Stepwise mutation of a minibinder against 2-phosphoglycerate kinase

The target is 2-phosphoglycerate kinase from Frankiaceae.

Target sequence: MATPETTIHIVYGIPCVGKSTGAVAFAHHRAIRTVVQTDYLREVQRAYVDLERVPVLAKVTHTAWELYGSPTQHNIVTGFADHAAAIAPAIGQVVRKLVLDGFDAVVEGAHFHSPIIAALRDENRTAHIRATLLIVRTAEELRKRVAQKGRDRADGNPLKEWQDNIPFMLTIQDYLIADARGKDIEVSTADEWRRSWNPTDVPSST

Starting binder sequence: MLEFIVKFHEINFNAFYTIRLDRGGNPEHYRIIKRLQREAKQLKANLEAFPVGPEEEENKAAALADIDRLLRIIQRFLDSH

The predicted pose of the binder on its target:
């Protein structure tokens, strides 16, 4: 009789919500040696896939709507969903391999919503698939995070393009929050999530 | 409108996922697609009846068009089996 031994922790959300930093800290805290970033899976796919045949793969999460027209709520969410669906097979292969090998892992990235998570759970019934949606609660918090990311990318450009994309990011987040409801997905800010598994971590200015 | 968009993307993903996995002759895949067809038809009916303000008319029209496209893809699959 086998029991589930492998746990895969999915940490997802829009860009700049603290997924990467939080995932690394969580993996360290749990002695998990594997962190998979879905952005890199997308880069591998871009090397082998004809982007003229799959143009949504050439976009990023919050700009894929450009393929469909104006930045309506519909187009923003559809662009996100089609972009994530293009990457989902690669995510599935990596998660399947980790489960077969018996490795706990953190998989983090923007390329998830509940249908993809449900498919991963269905494909890997011997594993625990734990999903956390990280959010920002205000547009101001997202602006701060976007500004910090711009400062950290000294040769990257431009804080202004990232700032211009904030409304599209928030539209996607509104969809993700609604999508996660009733799907066995934890929803929290990065700080709330960190305190949930590391309660001794206190702010530096208490 | 957001609840309709969420439900649409659930149905749409599951339909394409199932169609991509199918290699023919799997009655479970046919059964899944028939269920998704029913759900998409129900979603269309519910959205048609759902009143929206002027700011959301374009989103409602686009969502209805997407459901219709999905139903055509589903019907093509069912017709080939």
């Amino acid at each position: 009789m086998a029991t589930p031994e492998t746990t895969i922790h999915i940490v997802y959300g829009i860009p700049c919500v603290g997924k990467s930093t939080g995932a690394v800290a969580f993996a360290h805290h749990r002695a998990i040696r594997t962190v998979v970033q879905t952005d890199y899976l997308r880069e591998v796919q871009r090397a082998y896939v004809d982007l003229e045949r799959v143009p949504v793969l050439a976009k990023v999460t919050h700009t894929a709507w450009e393929l469909y027209g104006s930045p309506t709520q519909h187009n923003i969410v559809t662009g996100f969903a089609d972009h994530a669906a293009a990457i989902a097979p690669a995510i599935g292969q990596v998660v399947r391999k980790l489960v077969l090998d018996g490795f706990d892992a953190v998989v983090e990235g923007a390329h998830f919503h509940s249908p993809i998570i449900a498919a991963l759970r269905d494909e890997n019934r011997t594993a625990h698939i734990r999903a956390t949606l990280l959010i920002v609660r205000t547009a101001e918090e997202l602006r701060k995070r976007v500004a910090q990311k711009g400062r950290d990318r000294a040769d990257g450009n431009p804080l202004k393009e990232w700032q211009d994309n904030i409304p599209f990011m928030l539209t996607i987040q509104d969809y993700l929050i609604a999508d996660a409801r009733g799907k066995d997905i934890e929803v929290s800010t990065a700080d709330e999530w960190r305190r949930s598994w590391n309660p001794t971590d206190v702010p530096s200015s208490t | 409108m957001l609840e309709f968009i969420v439900k649409f993307h659930e149905i749409n993903f599951n339909a394409f996922y199932t169609i991509r996995l199918d290699r023919g002759g799997n009655p479970e895949h046919y059964r899944i697609i028939k269920r998704l067809q029913r759900e998409a038809k129900q979603l269309k009916a519910n959205l048609e009846a759902f009143p929206v303000g002027p700011e959301e008319e374009e989103n409602k029209a686009a969502a209805l068009a997407d459901i219709d496209r999905l139903l055509r893809i589903i019907q093509r699959f069912l017709d080939s089996h």

All structures and binding effects described here are predicted by computation, and none has been measured.

The first step is D66S in binder helix 3, where Asp66 lies against target His74 and hydrogen bonds to it. After D66S, the predicted affinity for the target is higher, and the variant becomes the baseline. Ser66 keeps both interactions. Binder Ile5 and Phe8 now also meet His74, and binder Glu3 forms a salt bridge with target Arg181. The smaller, neutral side chain may let the binder settle more closely around the histidine.

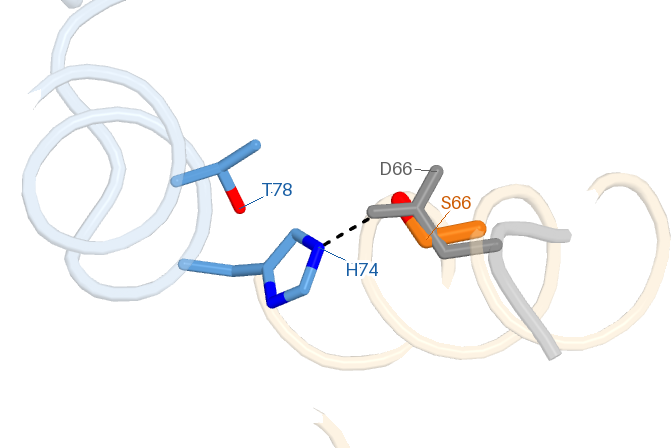
D66S beside target His74 and Thr78, with the old side chain in gray, the new one in orange and target residues in blue. The close-ups each come from a single predicted structure, whose polar contacts are dashed; the description keeps to bonds found in a majority of the models.

F13L alters a helix 1 residue that rests on target Pro115, Ile116 and Ala119. All told, the F13L variant is predicted to bind far more weakly than the baseline. Leu13 retains Pro115 and Ile116 but loses Ala119, and the binder shifts, separating its Leu2 from target Asp174 and breaking its Glu3 salt bridge and its Tyr17 hydrogen bond to target Glu123. This nonpolar patch probably needs the reach and flat surface of an aromatic ring.

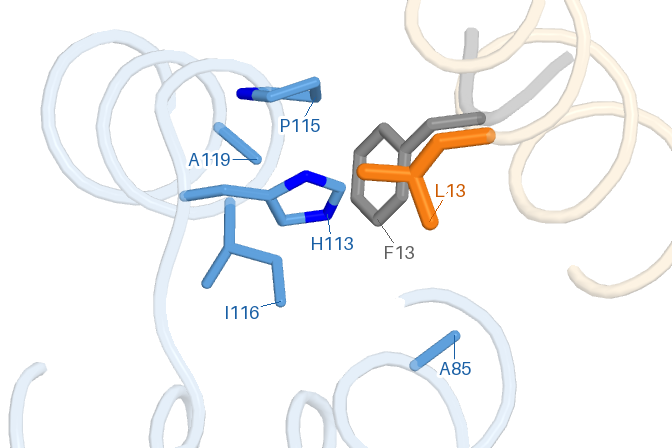
F13L with target Ala85, His113, Pro115, Ile116 and Ala119.

In helix 3, A62F replaces an alanine that sits against target His74. Computed binding by the A62F variant trails that of the baseline by a wide margin. Phe62 spreads over target Thr72, His74 and Asn75, but binder His9 loses its packing with target Val77 and Tyr175, and the Glu3 salt bridge disappears. The bulky ring seems to gain local contact at the expense of the fit of helix 1.

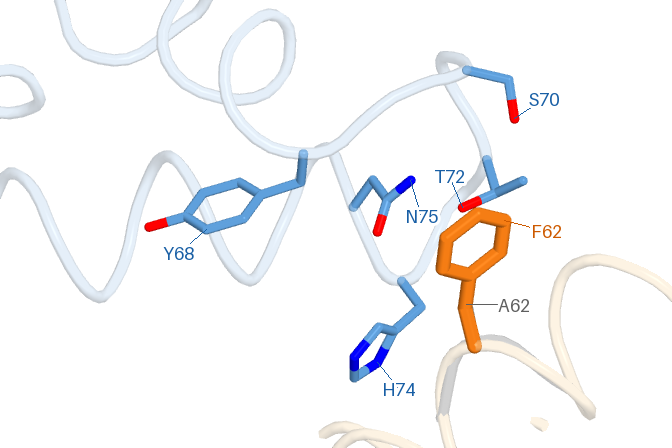
A62F with target Tyr68, Ser70, Thr72, His74 and Asn75.

The next mutation is I5S in helix 1, where Ile5 contacts target Gln73, His74, Val77 and Tyr175. After I5S, the modelled affinity is higher, and the baseline now carries both D66S and I5S. Ser5 exchanges that packing for a hydrogen bond to Gln73, and binder Phe13 gains target Ala85. The binder also gives up its Glu3 and Glu10 salt bridges, to target Arg181 and Lys183, and its His9 hydrogen bond to target Thr78. A small polar residue may suit the glutamine better, although the contacts alone do not explain the net gain.

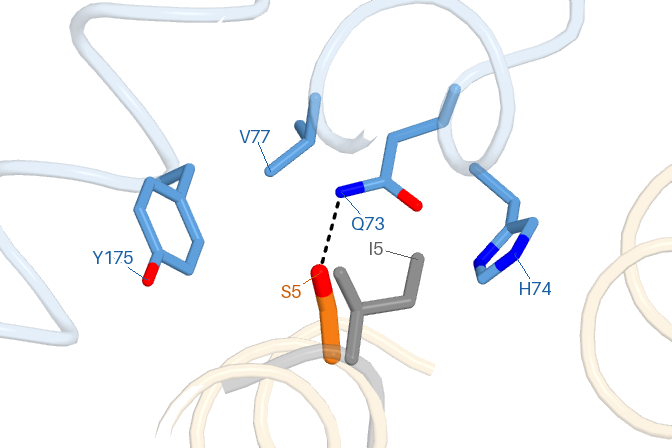
I5S with target Gln73, His74, Val77 and Tyr175.

R20E reverses the charge of a helix 1 residue that only grazes target Pro89. Overall, the R20E variant is expected to bind far more weakly than the baseline. It cannot be placed reliably on the target, so its contacts are unknown. So slight an original contact does not account for the loss, though longer-range electrostatics could contribute.

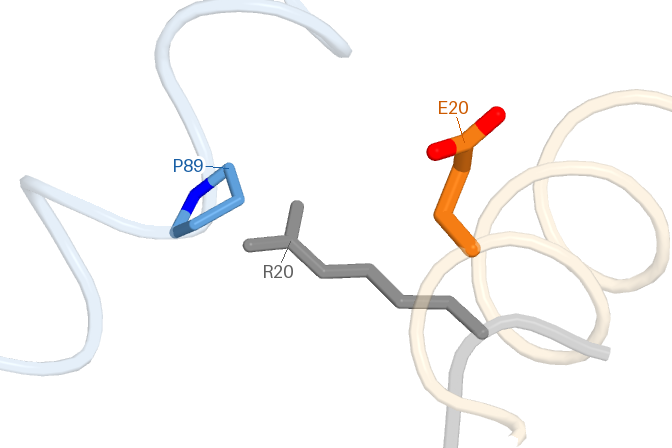
R20E with target Pro89.

A62S adds a hydroxyl to the helix 3 alanine lying against target His74. Predicted binding by the A62S variant resembles that of the baseline, which keeps Ala62. Ser62 stays on His74 and hydrogen bonds to target Thr72, while binder Phe13 loses target Ala85. Serine appears small enough to fit, but its new bond may only repay the cost of removing water from the hydroxyl.

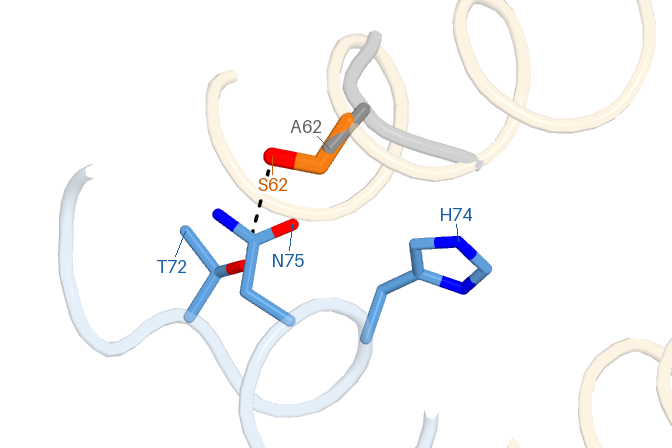
A62S with target Thr72, His74 and Asn75.

At the start of helix 1, L2I changes a leucine that nestles against target Asp174, Tyr175 and Ala178. After L2I, the computed affinity is far lower than that of the baseline. Ile2 merely brushes those residues and target Gln73. Binder Ser5 loses its hydrogen bond, and binder Phe13 loses target Ala85. The two side chains are similarly hydrophobic, so shape is the likely cause, with isoleucine branching too near the backbone to fill the same space.

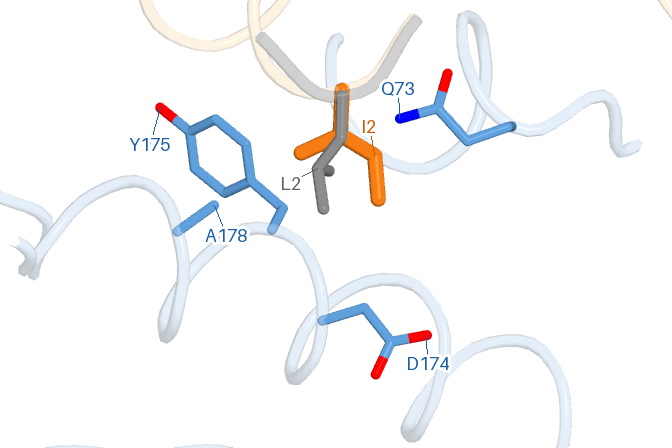
L2I with target Gln73, Asp174, Tyr175 and Ala178.

V6Y enlarges a helix 1 residue in contact with target Tyr175, Ala178 and Asp179. All told, the V6Y variant is predicted to bind more weakly than the baseline. Tyr6 keeps only a marginal contact with Asp179. Farther along the helix, binder Asn12 gains a hydrogen bond to target Asp82, and binder Phe13 and Phe16 reach target Ala88 and Ala85, respectively. Nearer the mutation, binder Leu2, Ser5 and His9 all lose interactions, suggesting that the ring does not fit the valine's site and displaces this end of the helix.

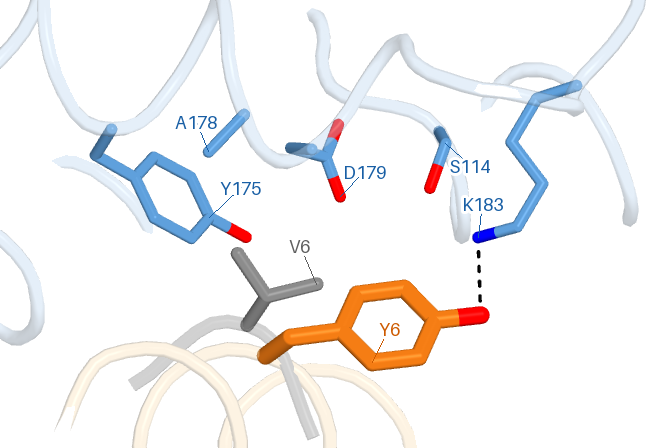
V6Y with target Ser114, Tyr175, Ala178, Asp179 and Lys183.

One helical turn along, H9R replaces a histidine set among target Val77, Thr78, Ala81 and Tyr175. Modelled binding by the H9R variant falls short of that of the baseline. Arg9 hydrogen bonds to Thr78 and preserves most of the packing, but it loses Ala81, and binder Phe13 loses target Ala85. A compact ring probably suits this uncharged surface better than a long, flexible cation.

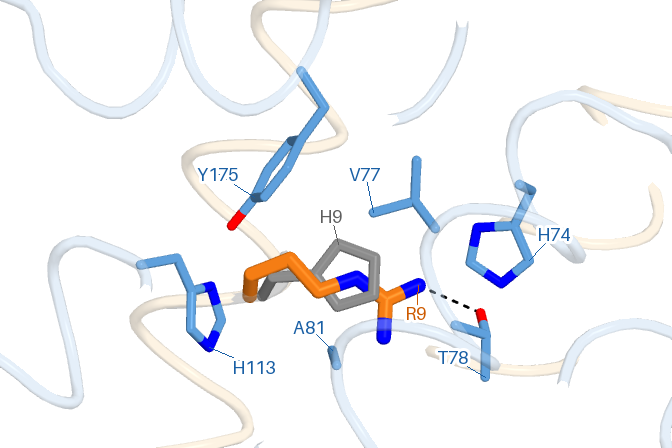
H9R with target His74, Val77, Thr78, Ala81, His113 and Tyr175.

Y17F removes the hydroxyl from a helix 1 tyrosine that leans on target Ala119 and hydrogen bonds to target Glu123. After Y17F, the predicted affinity is far below that of the baseline. No dependable bound arrangement emerges. Because only the hydroxyl differs, its bond to the glutamate carboxylate is likely to be an important anchor.

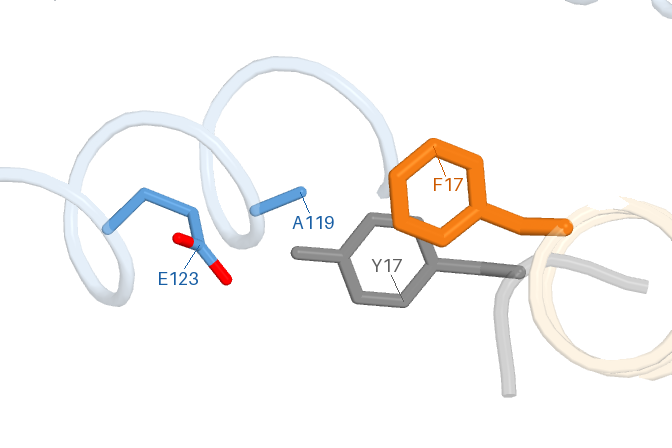
Y17F with target Ala119 and Glu123.

E10V, also in helix 1, changes a glutamate that in the baseline makes only light contact with target Pro115 and Lys183. Overall, the E10V variant is computed to bind far more weakly. Its position on the target is uncertain, and the old contacts offer little explanation. Valine's low helix propensity and the removal of a negative charge near Lys183 are both possible causes.

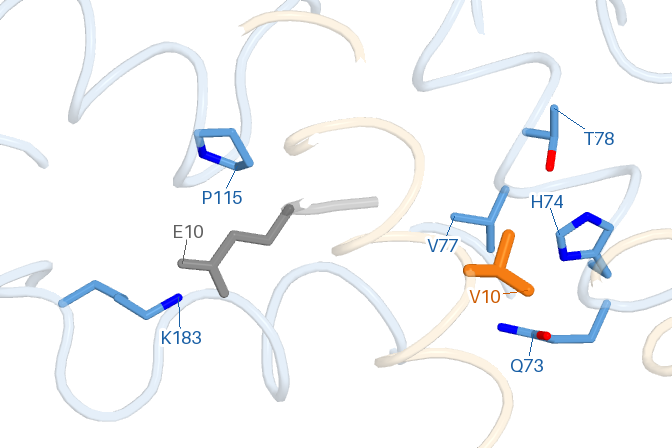
E10V laid onto the baseline pose, with target Gln73, His74, Val77, Thr78, Pro115 and Lys183.

F13Y adds a hydroxyl to the helix 1 ring that now covers target Ala85, Pro115, Ile116 and Ala119. Predicted binding by the F13Y variant is about level with that of the baseline, so Phe13 stays. Tyr13 trades Ala119 for target Ala88 and holds the other contacts. Taken with F13L, this suggests that an aromatic ring matters more here than contact with Ala119 in particular.

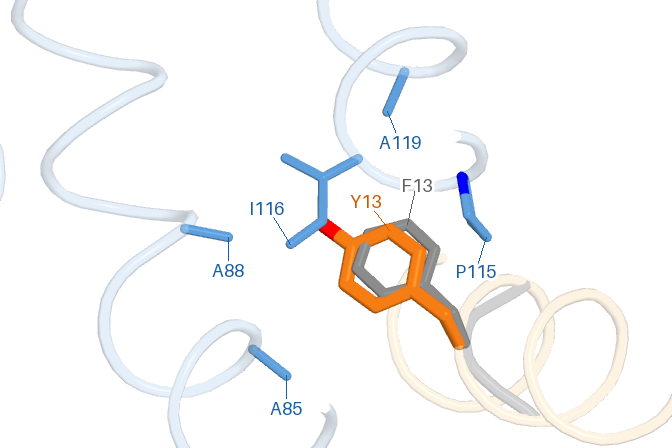
F13Y with target Ala85, Ala88, Pro115, Ile116 and Ala119.

In helix 3, N59I replaces an asparagine that lies along target Thr72 and Gln73 and hydrogen bonds to the backbone of target Gln73 and His74. After N59I, the expected affinity is far lower than that of the baseline. Ile59 only skims these residues. Binder Glu58 loses its hold on target Ser70 and Thr72, and binder Phe8 leaves His74, although binder Glu10 regains its salt bridge. A hydrocarbon side chain cannot reproduce the amide's bonds to the backbone, which probably position this part of the binder.

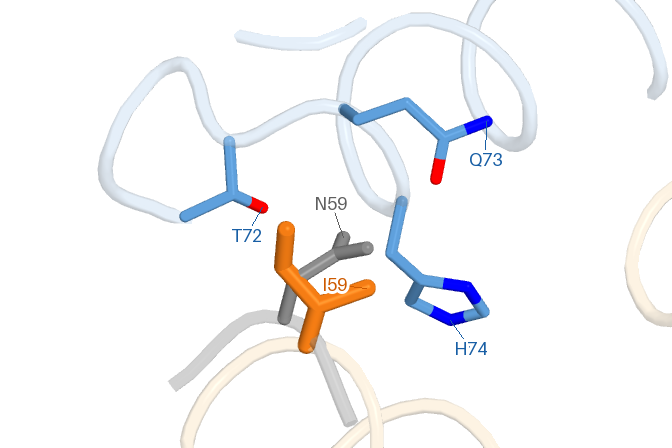
N59I with target Thr72, Gln73 and His74.

A62P puts proline in place of the helix 3 alanine that touches target His74. Computed binding by the A62P variant lags far behind that of the baseline. Pro62 still meets His74, but binder Glu58 loses its hydrogen bond to target Ser70, and binder Asn59 parts from target Thr72. Proline lacks the backbone NH needed for helical hydrogen bonding and probably distorts the preceding turn.

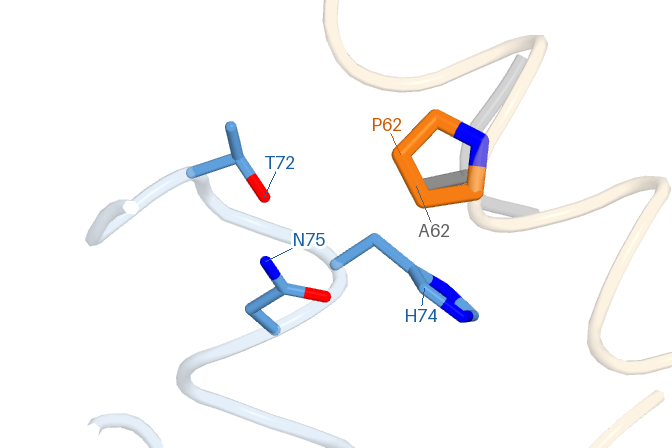
A62P with target Thr72, His74 and Asn75.

L2K introduces a positive charge in helix 1, where Leu2 contacts target Asp174, Tyr175 and Ala178. All told, the L2K variant is predicted to bind more weakly than the baseline. Lys2 finds no stable partner despite the nearby aspartate. Binder Ser5 and Asn59 lose interactions with target Gln73, and binder Phe13 exchanges target Ala119 for Ala88. As with L2I, the loss of leucine's close fit seems to unsettle other parts of the interface.

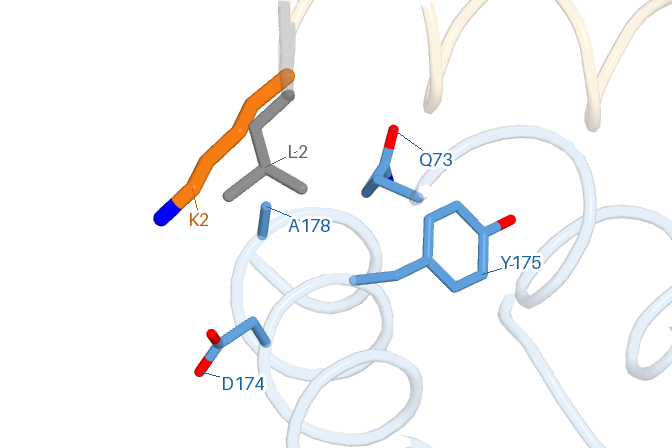
L2K with target Gln73, Asp174, Tyr175 and Ala178.

The best design overall carries I5S and D66S. It is predicted to bind far more strongly than the starting design, and its interface is modelled with confidence.

Final binder sequence: MLEFSVKFHEINFNAFYTIRLDRGGNPEHYRIIKRLQREAKQLKANLEAFPVGPEEEENKAAALASIDRLLRIIQRFLDSH

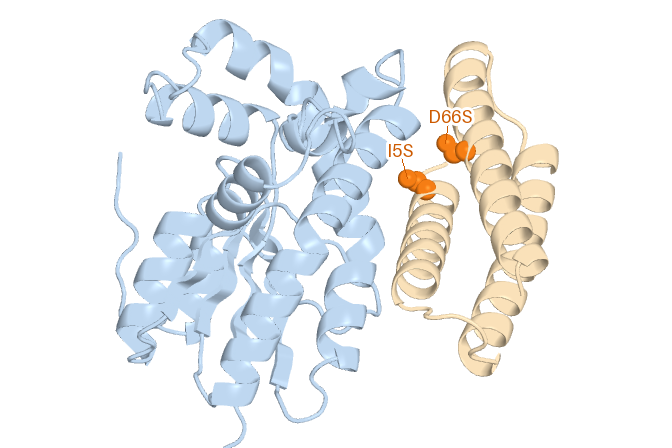
The whole final complex, with the target in pale blue, the binder in pale orange and the side chains from I5S and D66S as orange spheres.

The predictions favor a binder whose helix 1 presents closely fitting side chains: leucine at position 2 and valine at 6 against target Tyr175 and Ala178, histidine at 9 against target Val77, Thr78 and Ala81, and phenylalanine or tyrosine at 13 over target Pro115 and Ile116. The favored polar anchors are binder Ser5, bonded to target Gln73, binder Tyr17, bonded to target Glu123, and binder Asn59 in helix 3, bonded to the target backbone at Gln73 and His74. Around target His74, which binder Phe8 and Ala63 also touch, small residues are preferred, with alanine or serine at binder position 62 and serine at 66.

The predictions disfavor large rings at binder positions 6 and 62, proline at 62, isoleucine or lysine at 2, arginine at 9, leucine at 13, and removal of the hydrogen-bonding groups at 17 and 59. They also favor keeping binder Glu10 and Arg20, where the mutations tried are costly even though both residues have little direct contact with the target.